Student: The target is a bacterial DUF211 domain-containing protein. Its site consists mostly of strand residues, with a small contribution from a helix.

Target sequence: MESVKRVVLDVLKPHQPNALEFSKAIAEVGNDYRVKLTVVEVDENTETLQIEIIGSSIDFEAVQATITSLGGSLHSIDEVEVLSEEDTE

Starting minibinder, 69 residues: MVRVEVHKPDGSIETDTVPRSERYAFLMRLAFEFVPEVEPGGYYDLRVYFFDENGEIIWRTLAWIERAN

The predicted pose of the binder on its target:
Amino acid sequence: MESVKRVVLDVLKPHQPNALEFSKAIAEVGNDYRVKLTVVEVDENTETLQIEIIGSSIDFEAVQATITSLGGSLHSIDEVEVLSEEDTE
Amino acid sequence: MVRVEVHKPDGSIETDTVPRSERYAFLMRLAFEFVPEVEPGGYYDLRVYFFDENGEIIWRTLAWIERAN
Repeated sequence: MESVKRVVLDVLKPHQPNALEFSKAIAEVGNDYRVKLTVVEVDENTETLQIEIIGSSIDFEAVQATITSLGGSLHSIDEVEVLSEEDTE
Repeated sequence: MVRVEVHKPDGSIETDTVPRSERYAFLMRLAFEFVPEVEPGGYYDLRVYFFDENGEIIWRTLAWIERAN
């Protein structure tokens, strides 16, 4: 059984919503998600973010949809961490 | 269609082409297919580059694969 445990995303965000609201919205996608958002660069109209999401099984499509709904743009998946565990029997 | 290069820890490079919309699915398939090459309890990393029609890198991903057993 394979699951995605961690992703690190490069995201372009408009100034609104603020970083806290953006982070909360992503964390609400899964009930055990932990979100770390780092503002890498701030331009006149946008902010470049690195977003780390850790969870037991991350639903990337749902995360991407949430980012888009808030006006964000996914530029890159910088890291993905996959765990493989065999079921007993 | 985008061109993809998979850079393995041993220095070898595999190439493929995928639809632009399938980049994440490709990453997941790659990670899952690579698990047998990882020793139980071990880690393996792949650096994956996706190129557009002009040869510009559009995605650059470190795929970290952990095998528990």

How do they fit together?

Tutor: All structures and outcomes here are computed predictions rather than measurements. The binder's fourth strand pairs with the target's backbone from D78 to S84, while its first helix rests against target residues including F60, I77, V80 and V82. Each variant is compared with the baseline, the best design so far.

Student: Binder L27, in the first helix, only grazes target I77. Is L27V a gain, a loss or neutral for binding?

Tutor: A predicted loss. The variant cannot be placed reliably on the target. Valine is shorter and less suited to helices, and either could matter.

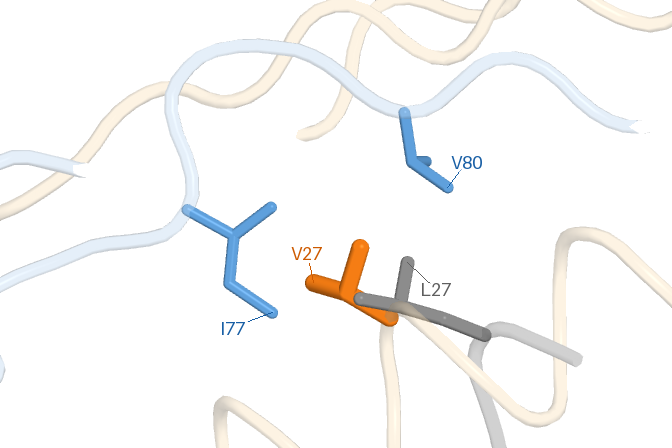
L27V near target I77 and V80, with the old side chain gray, the new one orange and target residues blue. Dashes in these pictures mark polar contacts in a single prediction; the text goes by what most predictions agree on, which may be fewer bonds.

Student: In the same helix, F32 lies against target E2 and V82. Should F32Y be avoided?

Tutor: Yes, predicted binding drops. The binder's placement becomes uncertain, so contacts cannot explain the cost of the added hydroxyl.

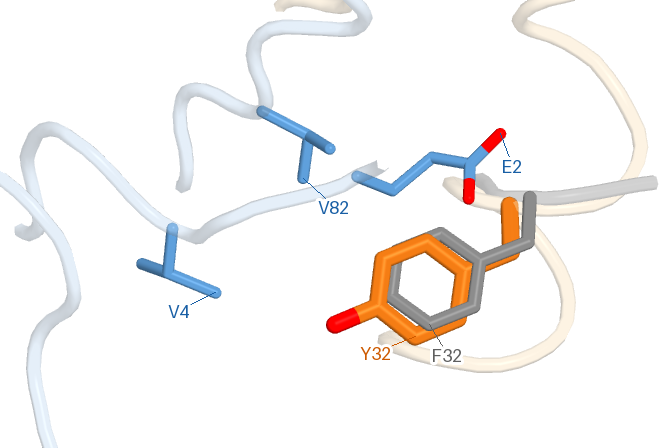
F32Y beside target E2, V4 and V82.

Student: Binder T61, in the fourth strand, touches target I77 and hydrogen-bonds to its backbone. Is T61E favourable?

Tutor: No, it is predicted to be unfavourable, and no dependable complex emerges. Glutamate lacks threonine's hydroxyl and may be repelled by target D78 and E79.

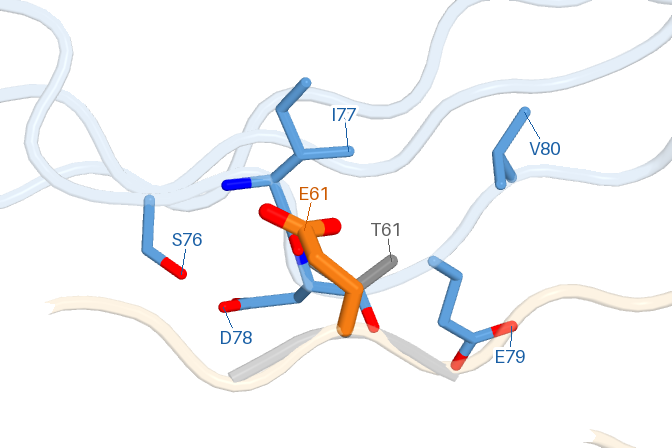
T61E overlaid on the earlier design's pose, with target S76 through V80.

Student: Back to binder F32, against target E2 and V82. Is binding worse or better with F32S?

Tutor: Worse, by prediction, with no clear docking arrangement. Serine may be too small to cover this patch.

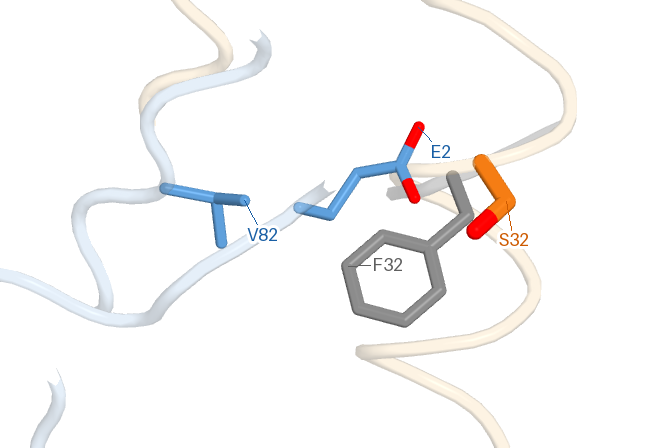
F32S with target E2 and V82.

Student: Binder E66 pairs with the backbone of target V82 and S84, touches L83 and sits near the like-charged E81. How would you label E66K?

Tutor: A predicted loss. Lysine looks like a natural partner for target E81, yet the binding geometry becomes unreliable, leaving the cause unclear.

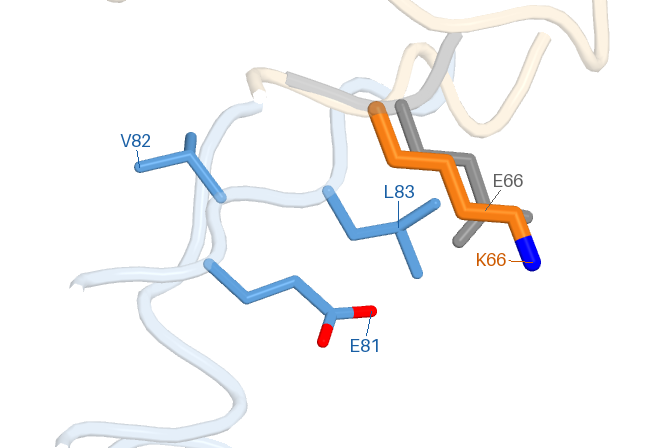
E66K overlaid on the earlier design's pose, with target E81, V82 and L83.

Student: Y24, in the binder's helix, rests on target F60 and I77. Should Y24E be avoided?

Tutor: Yes, expected binding falls, and no trustworthy placement is found. A carboxylate probably suits these hydrophobic neighbours poorly. The starting design remains the baseline.

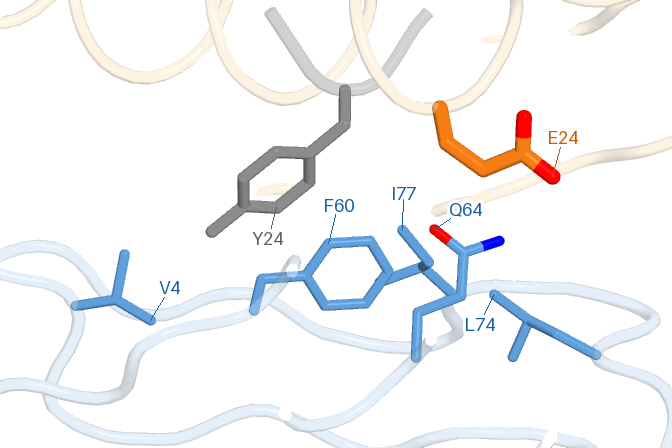
Y24E with target F60, L74 and I77.

Student: Binder W64, in the fourth strand, makes backbone hydrogen bonds with target V80 and V82 and leans on E81. Is W64R favourable?

Tutor: Yes, predicted binding is far better, and this becomes the baseline. R64 keeps those contacts, and its positive charge plausibly suits the acidic target strand, although no salt bridge appears. Binder M28 shifts from target V80 to V82, while binder F32 leaves V82 and binder N69 loses its hydrogen bond to target E86.

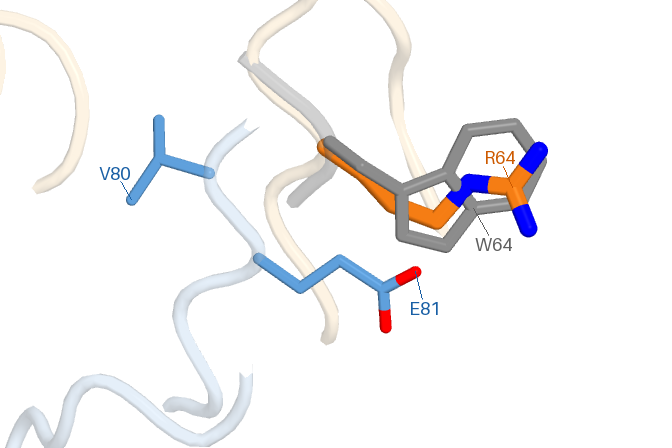
W64R beside target V80 and E81.

Student: Binder Y24 still contacts target F60 and I77. Is binding worse or better with Y24N?

Tutor: Far worse, as modelled. N24 touches both residues, but a small amide probably cannot pack like a ring. Binder L62 gains contact with target E79, while binder M28 loses target V82.

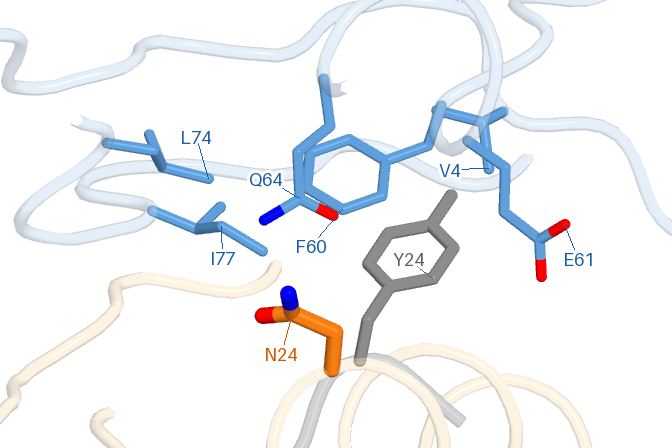
Y24N with target F60, L74 and I77.

Student: Binder W59, in the fourth strand, lies on target S76 and I77 and now hydrogen-bonds to the H75 backbone. Is W59Q a gain, a loss or neutral?

Tutor: A large predicted gain, carried forward with W64R. Q59 keeps both packing contacts and bonds to the target's I77 backbone instead. Binder R23 takes up the H75 bond, and binder L27 and V35 reach target I77 and E2, respectively. The slimmer side chain may let the surfaces settle together.

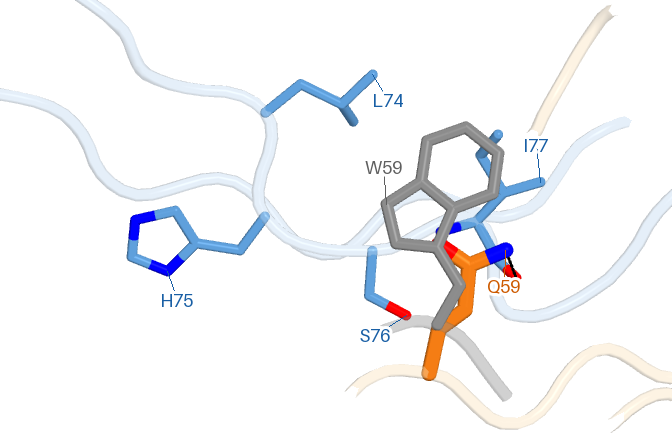
W59Q with target L74 through I77.

Student: Should Y24F be avoided, given that the binder's tyrosine sits on target F60 and I77?

Tutor: Yes, predicted binding drops. F24 keeps those neighbours and adds target L74 and S76, but binder Q59 loses its hold on I77, and binder M28 loses a contact with target V4. The hydroxyl may help position the ring compatibly with nearby contacts.

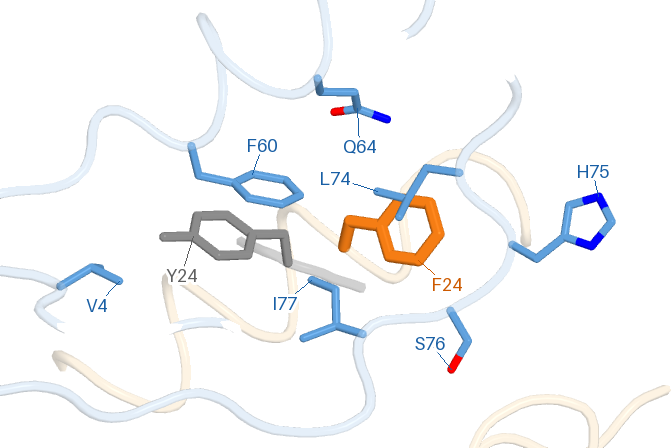
Y24F with target F60, L74, S76 and I77.

Student: Binder L62 pairs with target D78 and V80 through its backbone. Is L62F favourable?

Tutor: It is predicted to be about neutral, so L62 stays. The pairing persists, which may explain the tolerance. Binder E66 and R67 form salt bridges with target K5 and E86, respectively, while binder R64 loses contact with target E81.

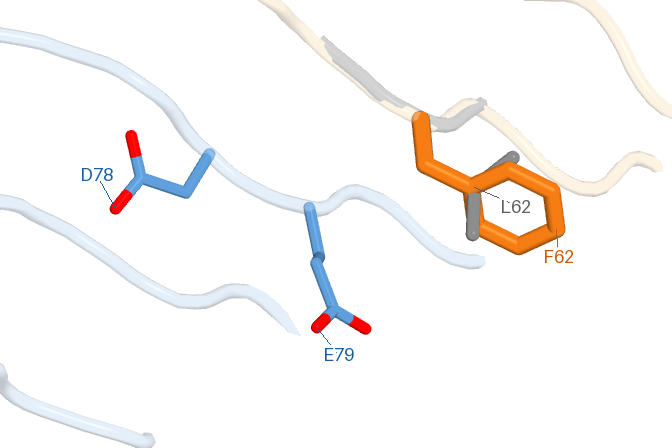
L62F beside target D78 and E79.

Student: Binder R67, late in the fourth strand, only brushes target S84 and E86. Is binding worse or better with R67G?

Tutor: Worse, by prediction. G67 skims target L83 and S84, and binder A68 loses target E85, although binder M28 gains target V80 and binder E66 bridges to target K5. Glycine may loosen the strand.

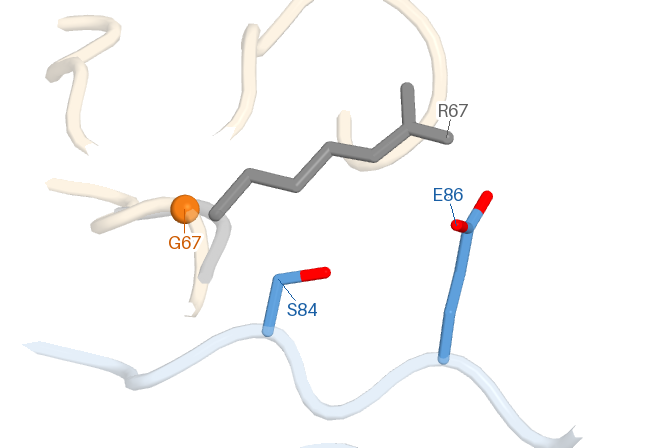
R67G with target S84 and E86.

Student: Binder I65, in that strand, makes marginal contact with target V82. How would you label I65M?

Tutor: A computed loss. M65 is just as peripheral, so the contacts offer no explanation. Isoleucine's preference for strands may matter.

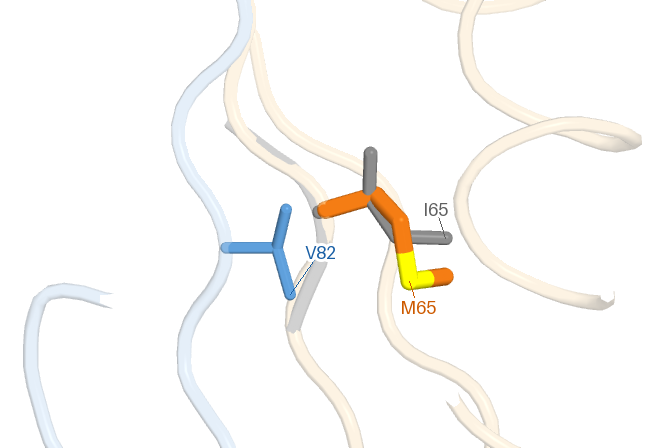
I65M beside target V82.

Student: Binder T61 still touches target I77 and bonds to its backbone. Should T61F be avoided?

Tutor: Yes, predicted binding drops sharply, with no reliable placement. Like glutamate, phenylalanine is larger and lacks the hydroxyl, suggesting that this spot needs a small hydrogen-bond donor.

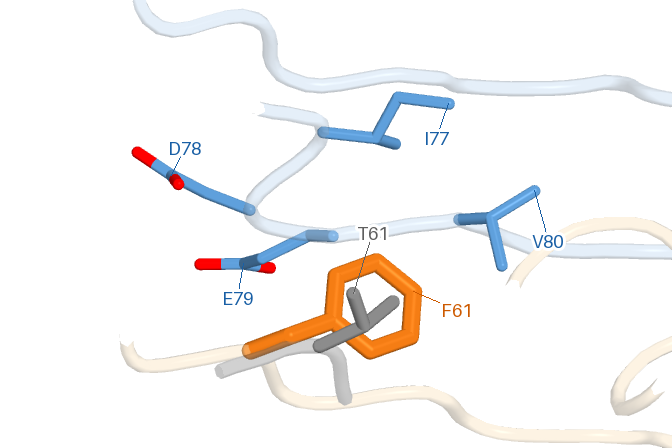
T61F with target I77 through V80.

Student: Is Y24D favourable, where the binder's ring meets target F60 and I77?

Tutor: No, it is predicted to be strongly unfavourable. D24 still touches both, but probably puts charge against a greasy surface. Binder R23 loses its bond to target H75, and binder V35 and Q59 stop packing against target E2 and I77, respectively.

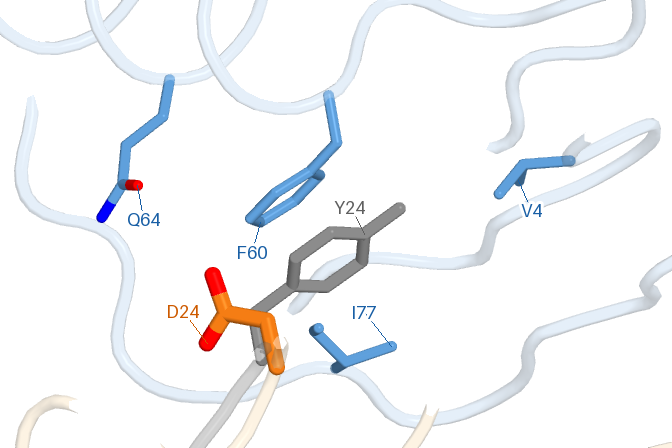
Y24D with target V4, F60, Q64 and I77.

Student: Binder Q59 contacts target S76 and I77 and bonds to the I77 backbone. Is binding worse or better with Q59I?

Tutor: Far worse, as modelled. Isoleucine hardly reaches either residue and cannot make that side-chain hydrogen bond, a likely cause. Binder Y24 gains bonds to target L74 and H75, but binder R23, M28 and A31 lose target H75, V4 and V82, respectively.

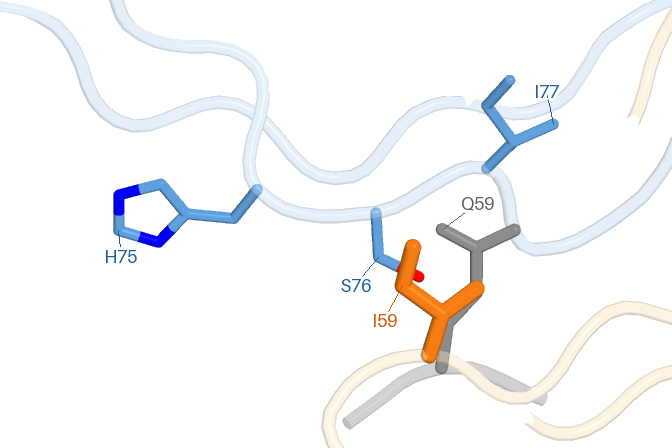
Q59I with target H75, S76 and I77.

Student: Binder F32 now rests only on target E2. Is F32R a gain, a loss or neutral?

Tutor: A predicted gain, and it joins the baseline. R32 stays against E2, where a long, positive side chain plausibly fits well. Binder E66 also bridges to target K5, though that bridge accompanies L62F and R67G without improvement. Tyrosine and serine at position 32 belong to an earlier baseline, so they are not directly comparable.

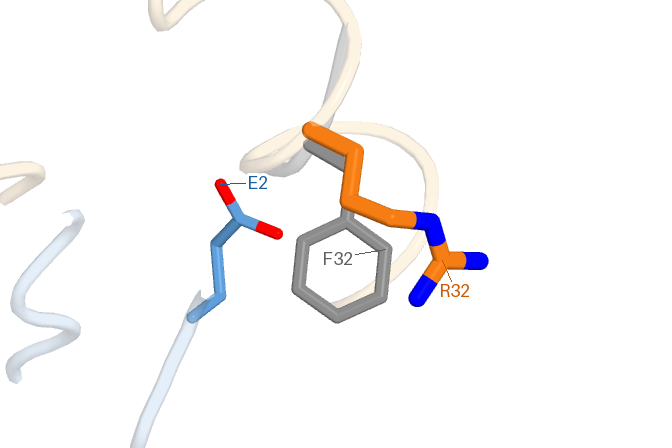
F32R beside target E2.

Student: Binder Y24 remains on target F60 and I77. Should Y24R be avoided?

Tutor: Yes, expected binding falls steeply. R24 touches both, but binder V35 loses target E2, and the bridge from binder E66 to target K5 disappears. This patch seems to prefer an aromatic ring to either charge.

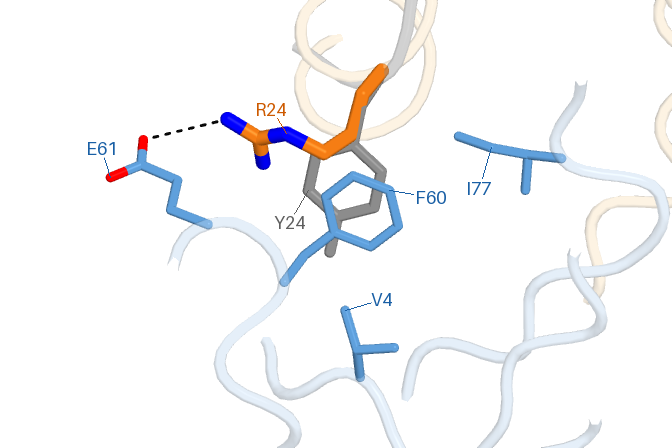
Y24R with target V4, F60, E61 and I77.

Student: Which design is best overall?

Tutor: W64R+W59Q+F32R, which is predicted to bind far better than the start and has a confidently modelled interface.

Its sequence: MVRVEVHKPDGSIETDTVPRSERYAFLMRLAREFVPEVEPGGYYDLRVYFFDENGEIIQRTLARIERAN

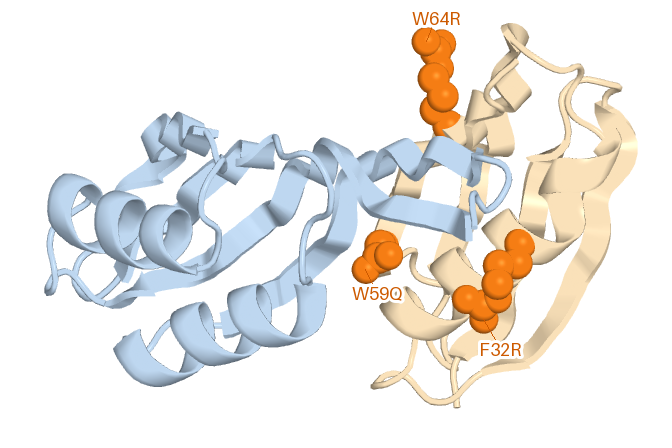
The whole final complex, with the target pale blue, the binder pale orange and the side chains of W64R+W59Q+F32R as orange spheres.

Student: What does this target want from a binder?

Tutor: The predictions favour backbone pairing through binder L62, R64, E66 and A68, backed by a helix whose Y24, L27, M28 and A31 cover the hydrophobic target residues F60, I77, V4 and V82. Tyrosine is preferred at binder position 24: phenylalanine falls short, and asparagine, aspartate and arginine fall far short.

They also favour hydrogen-bond donors for the target's I77 backbone, namely binder Q59 and T61, and arginines at binder positions 32 and 64, beside target E2 and E81. Positive charge is no general recipe, since binder position 66 fares better with glutamate than lysine.

In the binder, the predictions argue against isoleucine at 59, larger side chains at 61, and replacements that may unsettle the helix or strand, such as L27V, I65M and R67G, even where direct contact is slight.